Interviewer: How does a binder cover exposed hydrophobic side chains when positively charged arginines lie among them? That is the problem at this site on a PTS EIIA type-2 domain-containing protein from Asticcacaulis.

The target sequence is: MFLTDVLERNGVAGPVSANSKRHALQTVAELAERGLGIDSDIIFQGLLDREKLSSTGVGLGVAVPHATLKGLTRMHGVFVRLDTPIDFESIDDVPVDLIFALFAPEDAGSEHLRALAKVSRVLRQKPLRDALRKVDNADALYALLNQDHAQNTSAA

The starting minibinder is: EEEEIRRLARKIYRFLIENRDKFDNLEDRFEDKFYPDELPGFDRRAVRFWFLDMVIFLAGGDYRLLRRKILIFVRFFFRERRRRRRRRRR

Predicted structure:
Amino acid sequence: MFLTDVLERNGVAGPVSANSKRHALQTVAELAERGLGIDSDIIFQGLLDREKLSSTGVGLGVAVPHATLKGLTRMHGVFVRLDTPIDFESIDDVPVDLIFALFAPEDAGSEHLRALAKVSRVLRQKPLRDALRKVDNADALYALLNQDHAQNTSAA
Amino acid sequence: EEEEIRRLARKIYRFLIENRDKFDNLEDRFEDKFYPDELPGFDRRAVRFWFLDMVIFLAGGDYRLLRRKILIFVRFFFRERRRRRRRRRR
């Protein structure tokens, strides 16, 4: 599964300004509404309810907010690159500038887990994170994310 | 109580590491192993969200952060268990 299996061009934004975790999650929800047609307030509340359990900041300046949404029939993702990293209460205390949000049907089961695992594995790649931080427009961000991210060659 | 926390955290870590390359039915196997006996009284959806958090770190291969996430979860569980215990007597 490529990231573009869940990510469309209109779900990619950057650089974007946000001044807090809450503001960033609102921005993510508004972006997701464009692709999903679900009210951004509903999406935002789903993200916020999940975030209150524990931060989705997974380290190295990356966050993977996620939620299940009623009425969704397929996995859907959005990506935001912030112009300035923000405090996300990440597990490694590093401020976040790379946000990949993932939305799943309530009955997605293993598909949800596999999608989260793929996003995590891909965004752990330092060359990709470095490239995502250098570009200044959404087309370039999408092109970088729209690659085959084979994971088999980082030995030694 | 700290020993009990560390024991449960070690159990969860070992389970996840032993299954790090096999995600089919992993959520169901996790719940079967831990939910009835180790996590009584929690809403199943909350357990599921914490499980997904741990999978993110497992898949990323950052086992130090995985251990830290597991400890956060287990400490949350014991805090909730203590709160429930105080309310169990009327």

Designer: It has to shield greasy surface from water while leaving the charges solvated or paired. The starting design meets the site mainly through its third and fourth helices. All structures and binding effects here come from computation, not measurement.

Interviewer: The first candidate makes Phe51→Leu in the binder's third helix. What happens?

Designer: The predicted stability of the complex is about the same. Phenylalanine rests against target Leu113, which the smaller leucine only grazes. Binder Val55 gains contact with target Ala117, while binder Phe23 and Asp62 lose target Leu113 and Arg124, respectively. The starting design stays.

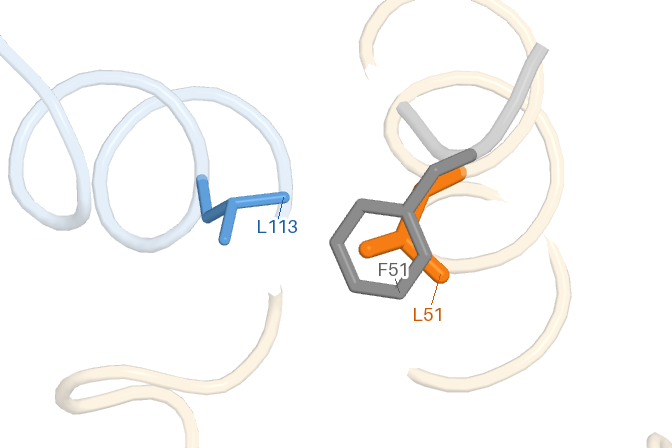
Phe51→Leu beside target Leu113, with the old side chain gray, the new one orange and target residues blue. Here and below, any dashes link polar atoms that lie close in one sampled model; the text counts only contacts that most of the models share.

Interviewer: What about Phe23→Tyr in a binder loop, with Leu52→Ala in the third helix?

Designer: Together they are predicted to stabilize the complex. Tyrosine keeps the ring's contacts with target Leu113 and Ala117, adding Arg114 and a backbone hydrogen bond to Ser110. Alanine largely withdraws from target Leu113 and Leu116, and binder Gly60 gains a backbone hydrogen bond to target Ser120. Less bulk may let the helix settle differently, but neither substitution can take sole credit. Both carry forward.

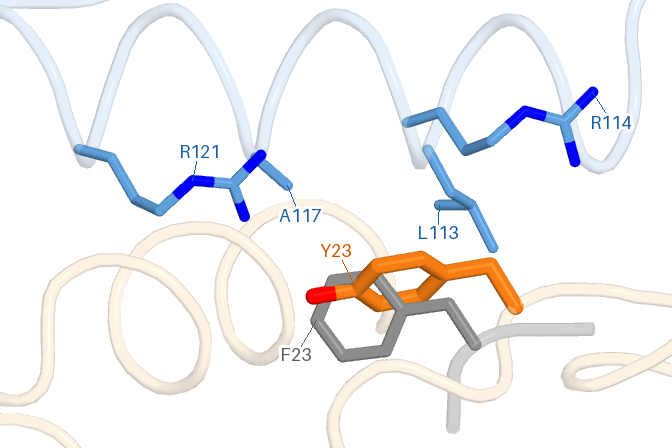
Phe23→Tyr with target Leu113, Arg114, Ala117 and Arg121.

Interviewer: How do the binder substitutions Asp53→Asn and Asp62→Glu fare on that background?

Designer: They are predicted to destabilize the complex and are dropped. Neutral asparagine trades the salt bridge with target Arg50 for a hydrogen bond and loses the bond to Ser54. In the loop, glutamate preserves the bridge to target Arg124. The missing charge is a plausible cause, though binder Gly60 also loses its bond to target Ser120.

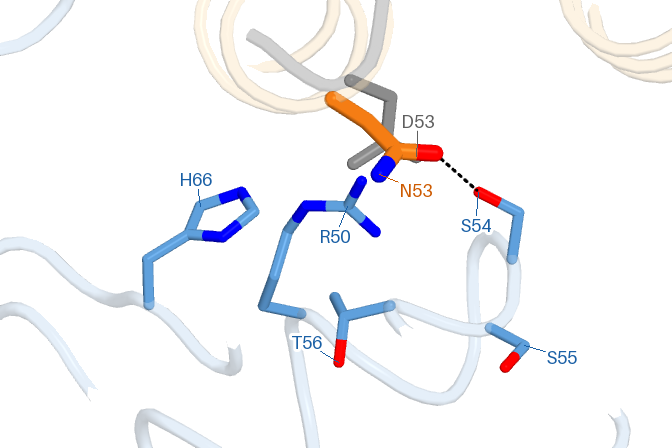
Asp53→Asn with target Arg50, Ser54 and neighboring residues.

Interviewer: And Ala52→His with Ala59→Met, both in the binder's third helix?

Designer: The prediction is a destabilized complex, so both alanines stay. Histidine only brushes target Leu113, and methionine meets Ala117 as alanine already does. Binder Tyr23 loses target Leu113, and both it and binder Asn25 lose backbone hydrogen bonds to target Ser110. The added bulk may displace that loop.

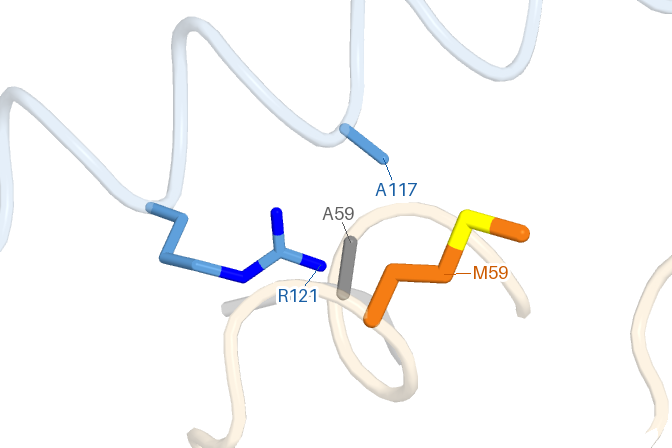
Ala59→Met beside target Ala117 and Arg121.

Interviewer: The binder's Phe51→Leu comes up again, now alongside Tyr23 and Ala52. What does it do here?

Designer: This time it is predicted to stabilize the complex, and it joins the best design so far. Leucine gives up the ring's contact with target Leu113 and finds no lasting replacement, so the contacts don't explain the gain. The same substitution can evidently fare differently once its neighbors change.

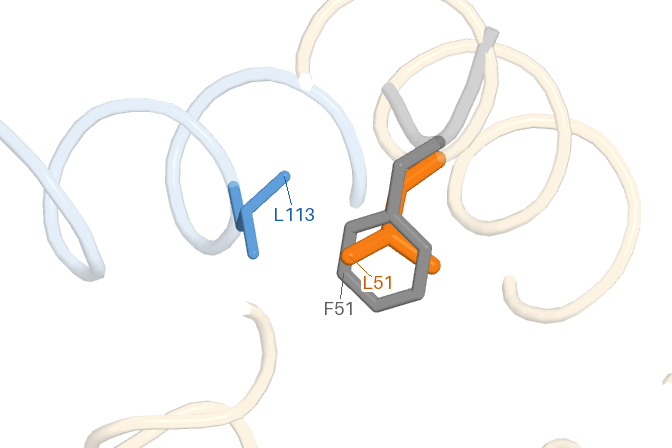
Phe51→Leu near target Leu113.

Interviewer: What does Ala46→Asp do, earlier in that binder helix?

Designer: It leaves predicted stability essentially unchanged and isn't kept. Alanine has no persistent target partner, and aspartate merely skims target Leu53, which offers nothing to pair with its charge.

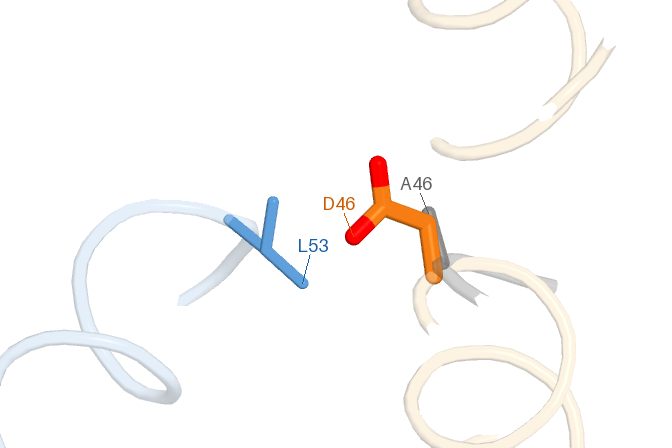
Ala46→Asp near target Leu53.

Interviewer: Suppose the same helix takes Phe49→His and Gly60→Met?

Designer: That pair is predicted to stabilize the complex, and both are adopted. Histidine keeps phenylalanine's contacts with target Arg50 and Leu53. Where glycine offers backbone hydrogen bonds to target Ser120 and Arg124, methionine lays a flexible side chain against both and against Val58. Binder Ala59 gains a backbone bond to target Arg124, while binder Ile56 loses one to target Ser120. Covering more surface may help, but methionine's effect isn't isolated.

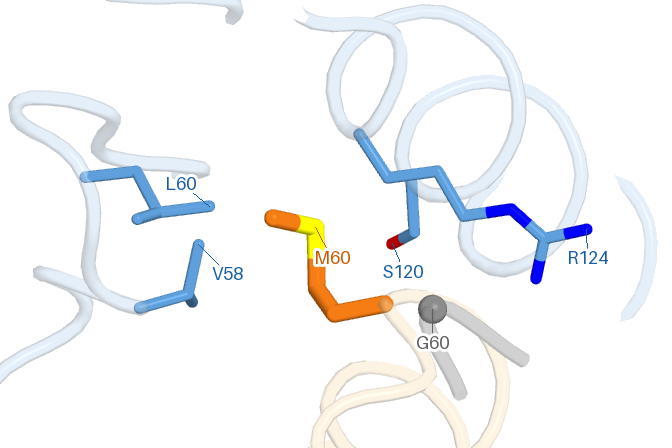
Gly60→Met with target Val58, Leu60, Ser120 and Arg124.

Interviewer: Now Ala46→Asp returns, with Arg68→Lys in the binder's fourth helix. What follows?

Designer: This candidate is predicted to destabilize the complex and is set aside. Aspartate again just reaches target Leu53. Lysine keeps arginine's contact with target Ile91 and even hydrogen bonds to its backbone, so the contacts leave the loss unexplained. Aspartate's earlier neutrality points toward lysine, although the background has since changed.

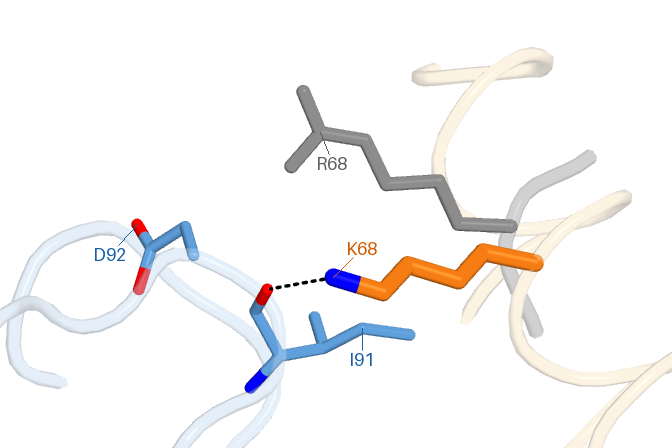
Arg68→Lys beside target Ile91 and Asp92.

Interviewer: What of Glu31→Ala in the binder's second helix, with Arg45→Lys in its third?

Designer: No appreciable change in stability is predicted. Neither position holds a target contact before or after, which probably explains the indifference. Neither substitution carries forward.

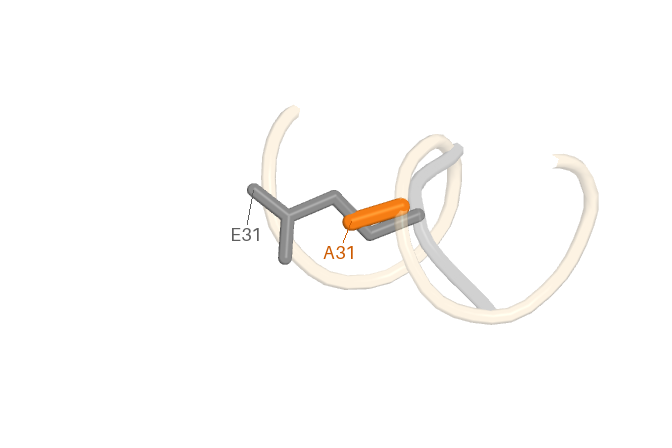
Glu31→Ala, with no target residue close enough to draw.

Interviewer: How does the binder's third helix take Ile56→Tyr?

Designer: Tyrosine is predicted to destabilize the complex. It retains isoleucine's contacts with target Val58 and Leu116 and adds Val64, Val119 and Ser120. However, binder Met60 loses its packing against target Val58, Ser120 and Arg124, instead meeting target Leu60 and making a backbone bond to Ser120. The large ring may gain its contacts at a neighbor's expense. Isoleucine stays.

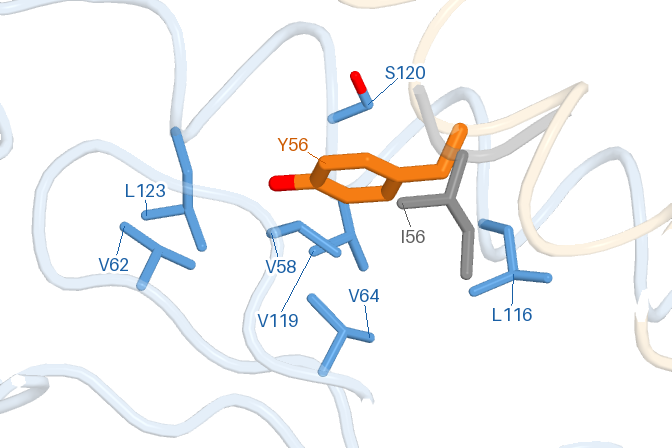
Ile56→Tyr among target residues including Val58, Val64, Leu116, Val119 and Ser120.

Interviewer: And Asp53→Pro with Val55→Asp in that helix?

Designer: They are predicted to destabilize the complex severely and are discarded. No reliable bound arrangement emerges, so the new contacts are unknown. Proline removes the carboxylate that engages target Arg50 and Ser54 and can disrupt a helix. The new aspartate puts charge where valine lightly meets nonpolar target Leu113 and Ala117. Either could be responsible.

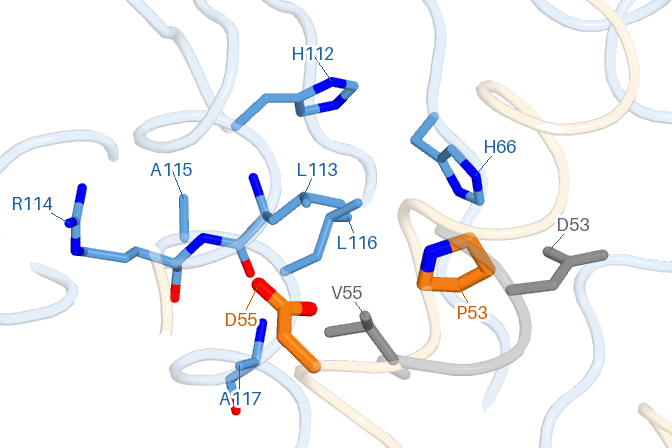
Asp53→Pro and Val55→Asp laid onto the earlier design's pose, near target His66, Leu113, Leu116 and Ala117.

Interviewer: What about the binder's Trp50→Val alone?

Designer: Valine is predicted to destabilize the complex, so tryptophan remains. The broad indole lies against target Leu53 and Ser54, whereas valine keeps no stable contact, presumably because it is too short.

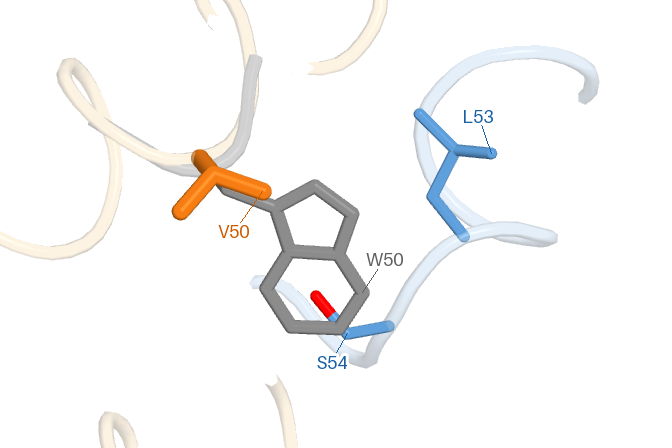
Trp50→Val beside target Leu53 and Ser54.

Interviewer: Further along the binder helix, what does Phe57→Lys do?

Designer: It is predicted to destabilize the complex sharply. Lysine still reaches phenylalanine's partners, target Val58 and Ile91, and binder Tyr23 gains a hydrogen bond to target Arg121. But a slender, charged chain is probably a poor replacement for an aromatic ring between hydrophobic residues. Phenylalanine is retained.

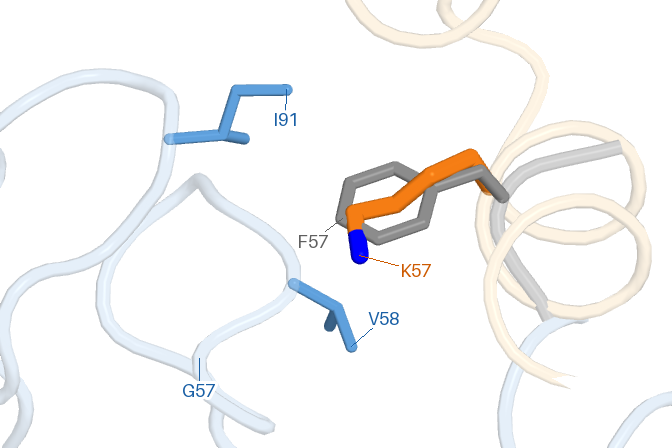
Phe57→Lys with target Gly57, Val58 and Ile91.

Interviewer: How do Leu65→Lys and Lys69→Glu fare in the binder's fourth helix?

Designer: A large destabilization is predicted, and neither is kept. Leucine lies against target Ile91 and Asp92; its replacement keeps Ile91 and hydrogen bonds to the backbone of target Val58. Glutamate touches target Ile91 and removes a like charge near Arg50, but loses the bond to Ser54. Binder Trp50 and Phe57 also lose target Ser54 and Ile91, respectively. Crowding charges around that isoleucine may be costly.

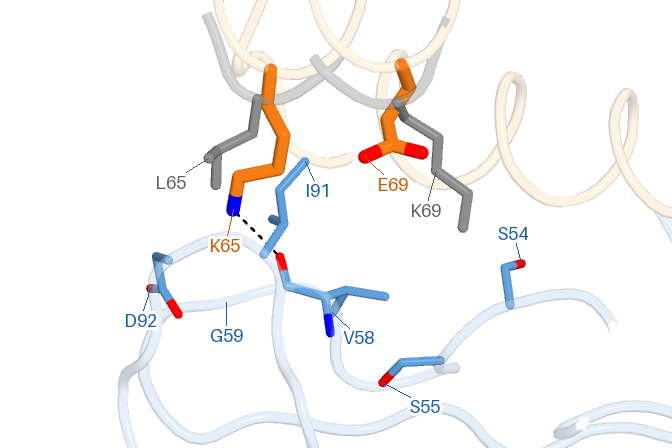
Leu65→Lys and Lys69→Glu near target Ser54, Val58, Ile91 and Asp92.

Interviewer: And Asp24→Glu in the binder loop?

Designer: The complex is predicted to be about as stable as before, so aspartate stays. Its salt bridge to target Arg114 gives way to glancing contacts with Ser110 and Arg114. Binder Tyr23 gains a hydrogen bond to target Arg121, which may compensate.

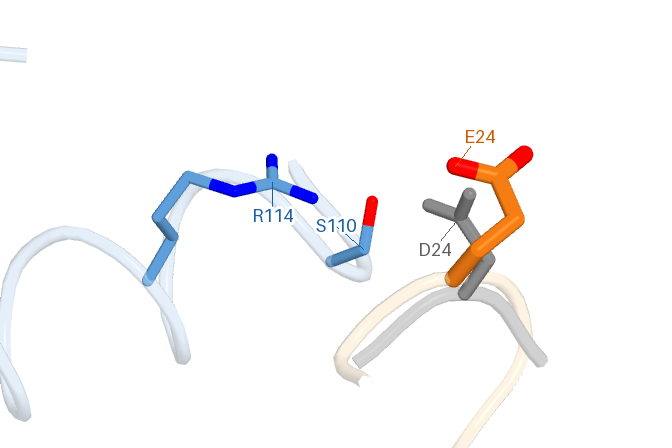
Asp24→Glu beside target Ser110 and Arg114.

Interviewer: Which design comes out best overall?

Designer: The one carrying Phe23→Tyr, Phe49→His, Phe51→Leu, Leu52→Ala and Gly60→Met. Together these are predicted to stabilize the complex greatly relative to the start, with a confidently modelled interface.

Its sequence is: EEEEIRRLARKIYRFLIENRDKYDNLEDRFEDKFYPDELPGFDRRAVRHWLADMVIFLAMGDYRLLRRKILIFVRFFFRERRRRRRRRRR

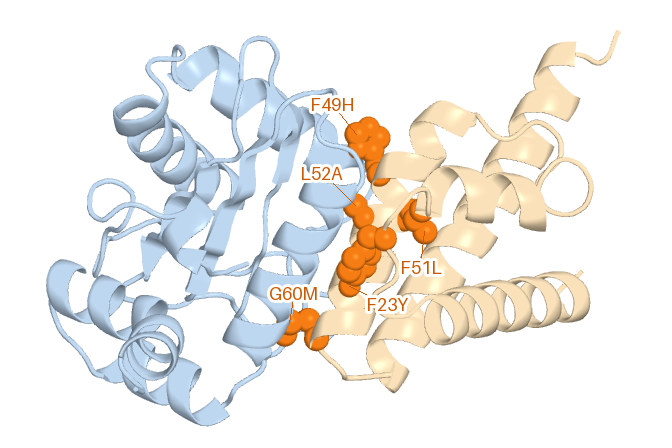
The final complex, with the target pale blue, the binder pale orange and side chains that differ from the start as orange spheres.

Interviewer: So what does this target want from a binder?

Designer: The predictions favor a hydrophobic center, with binder Ile56, Phe57 and Met60 around target Val58, and binder Phe57, Leu65 and Ile72 against target Ile91. Rings extend the interface: binder His49 and Trp50 cover target Leu53, while binder Tyr23 covers target Leu113 and Ala117. Binder Asp53, Asp24 and Asp21 pair with target Arg50, Arg114 and Arg121, respectively, though the Asp24 bridge appears replaceable.

On the binder, the predictions argue against lysine at 57, tyrosine at 56 and shrinking Trp50 to valine. Less certainly, since the substitutions come in pairs, they favor small side chains at 52 and 59, aspartate over asparagine or proline at 53, and no new charge at 55 or 65. Above all, they favor side chains that fit their neighbors and match the opposing surface, since extra contacts alone don't ensure a predicted gain.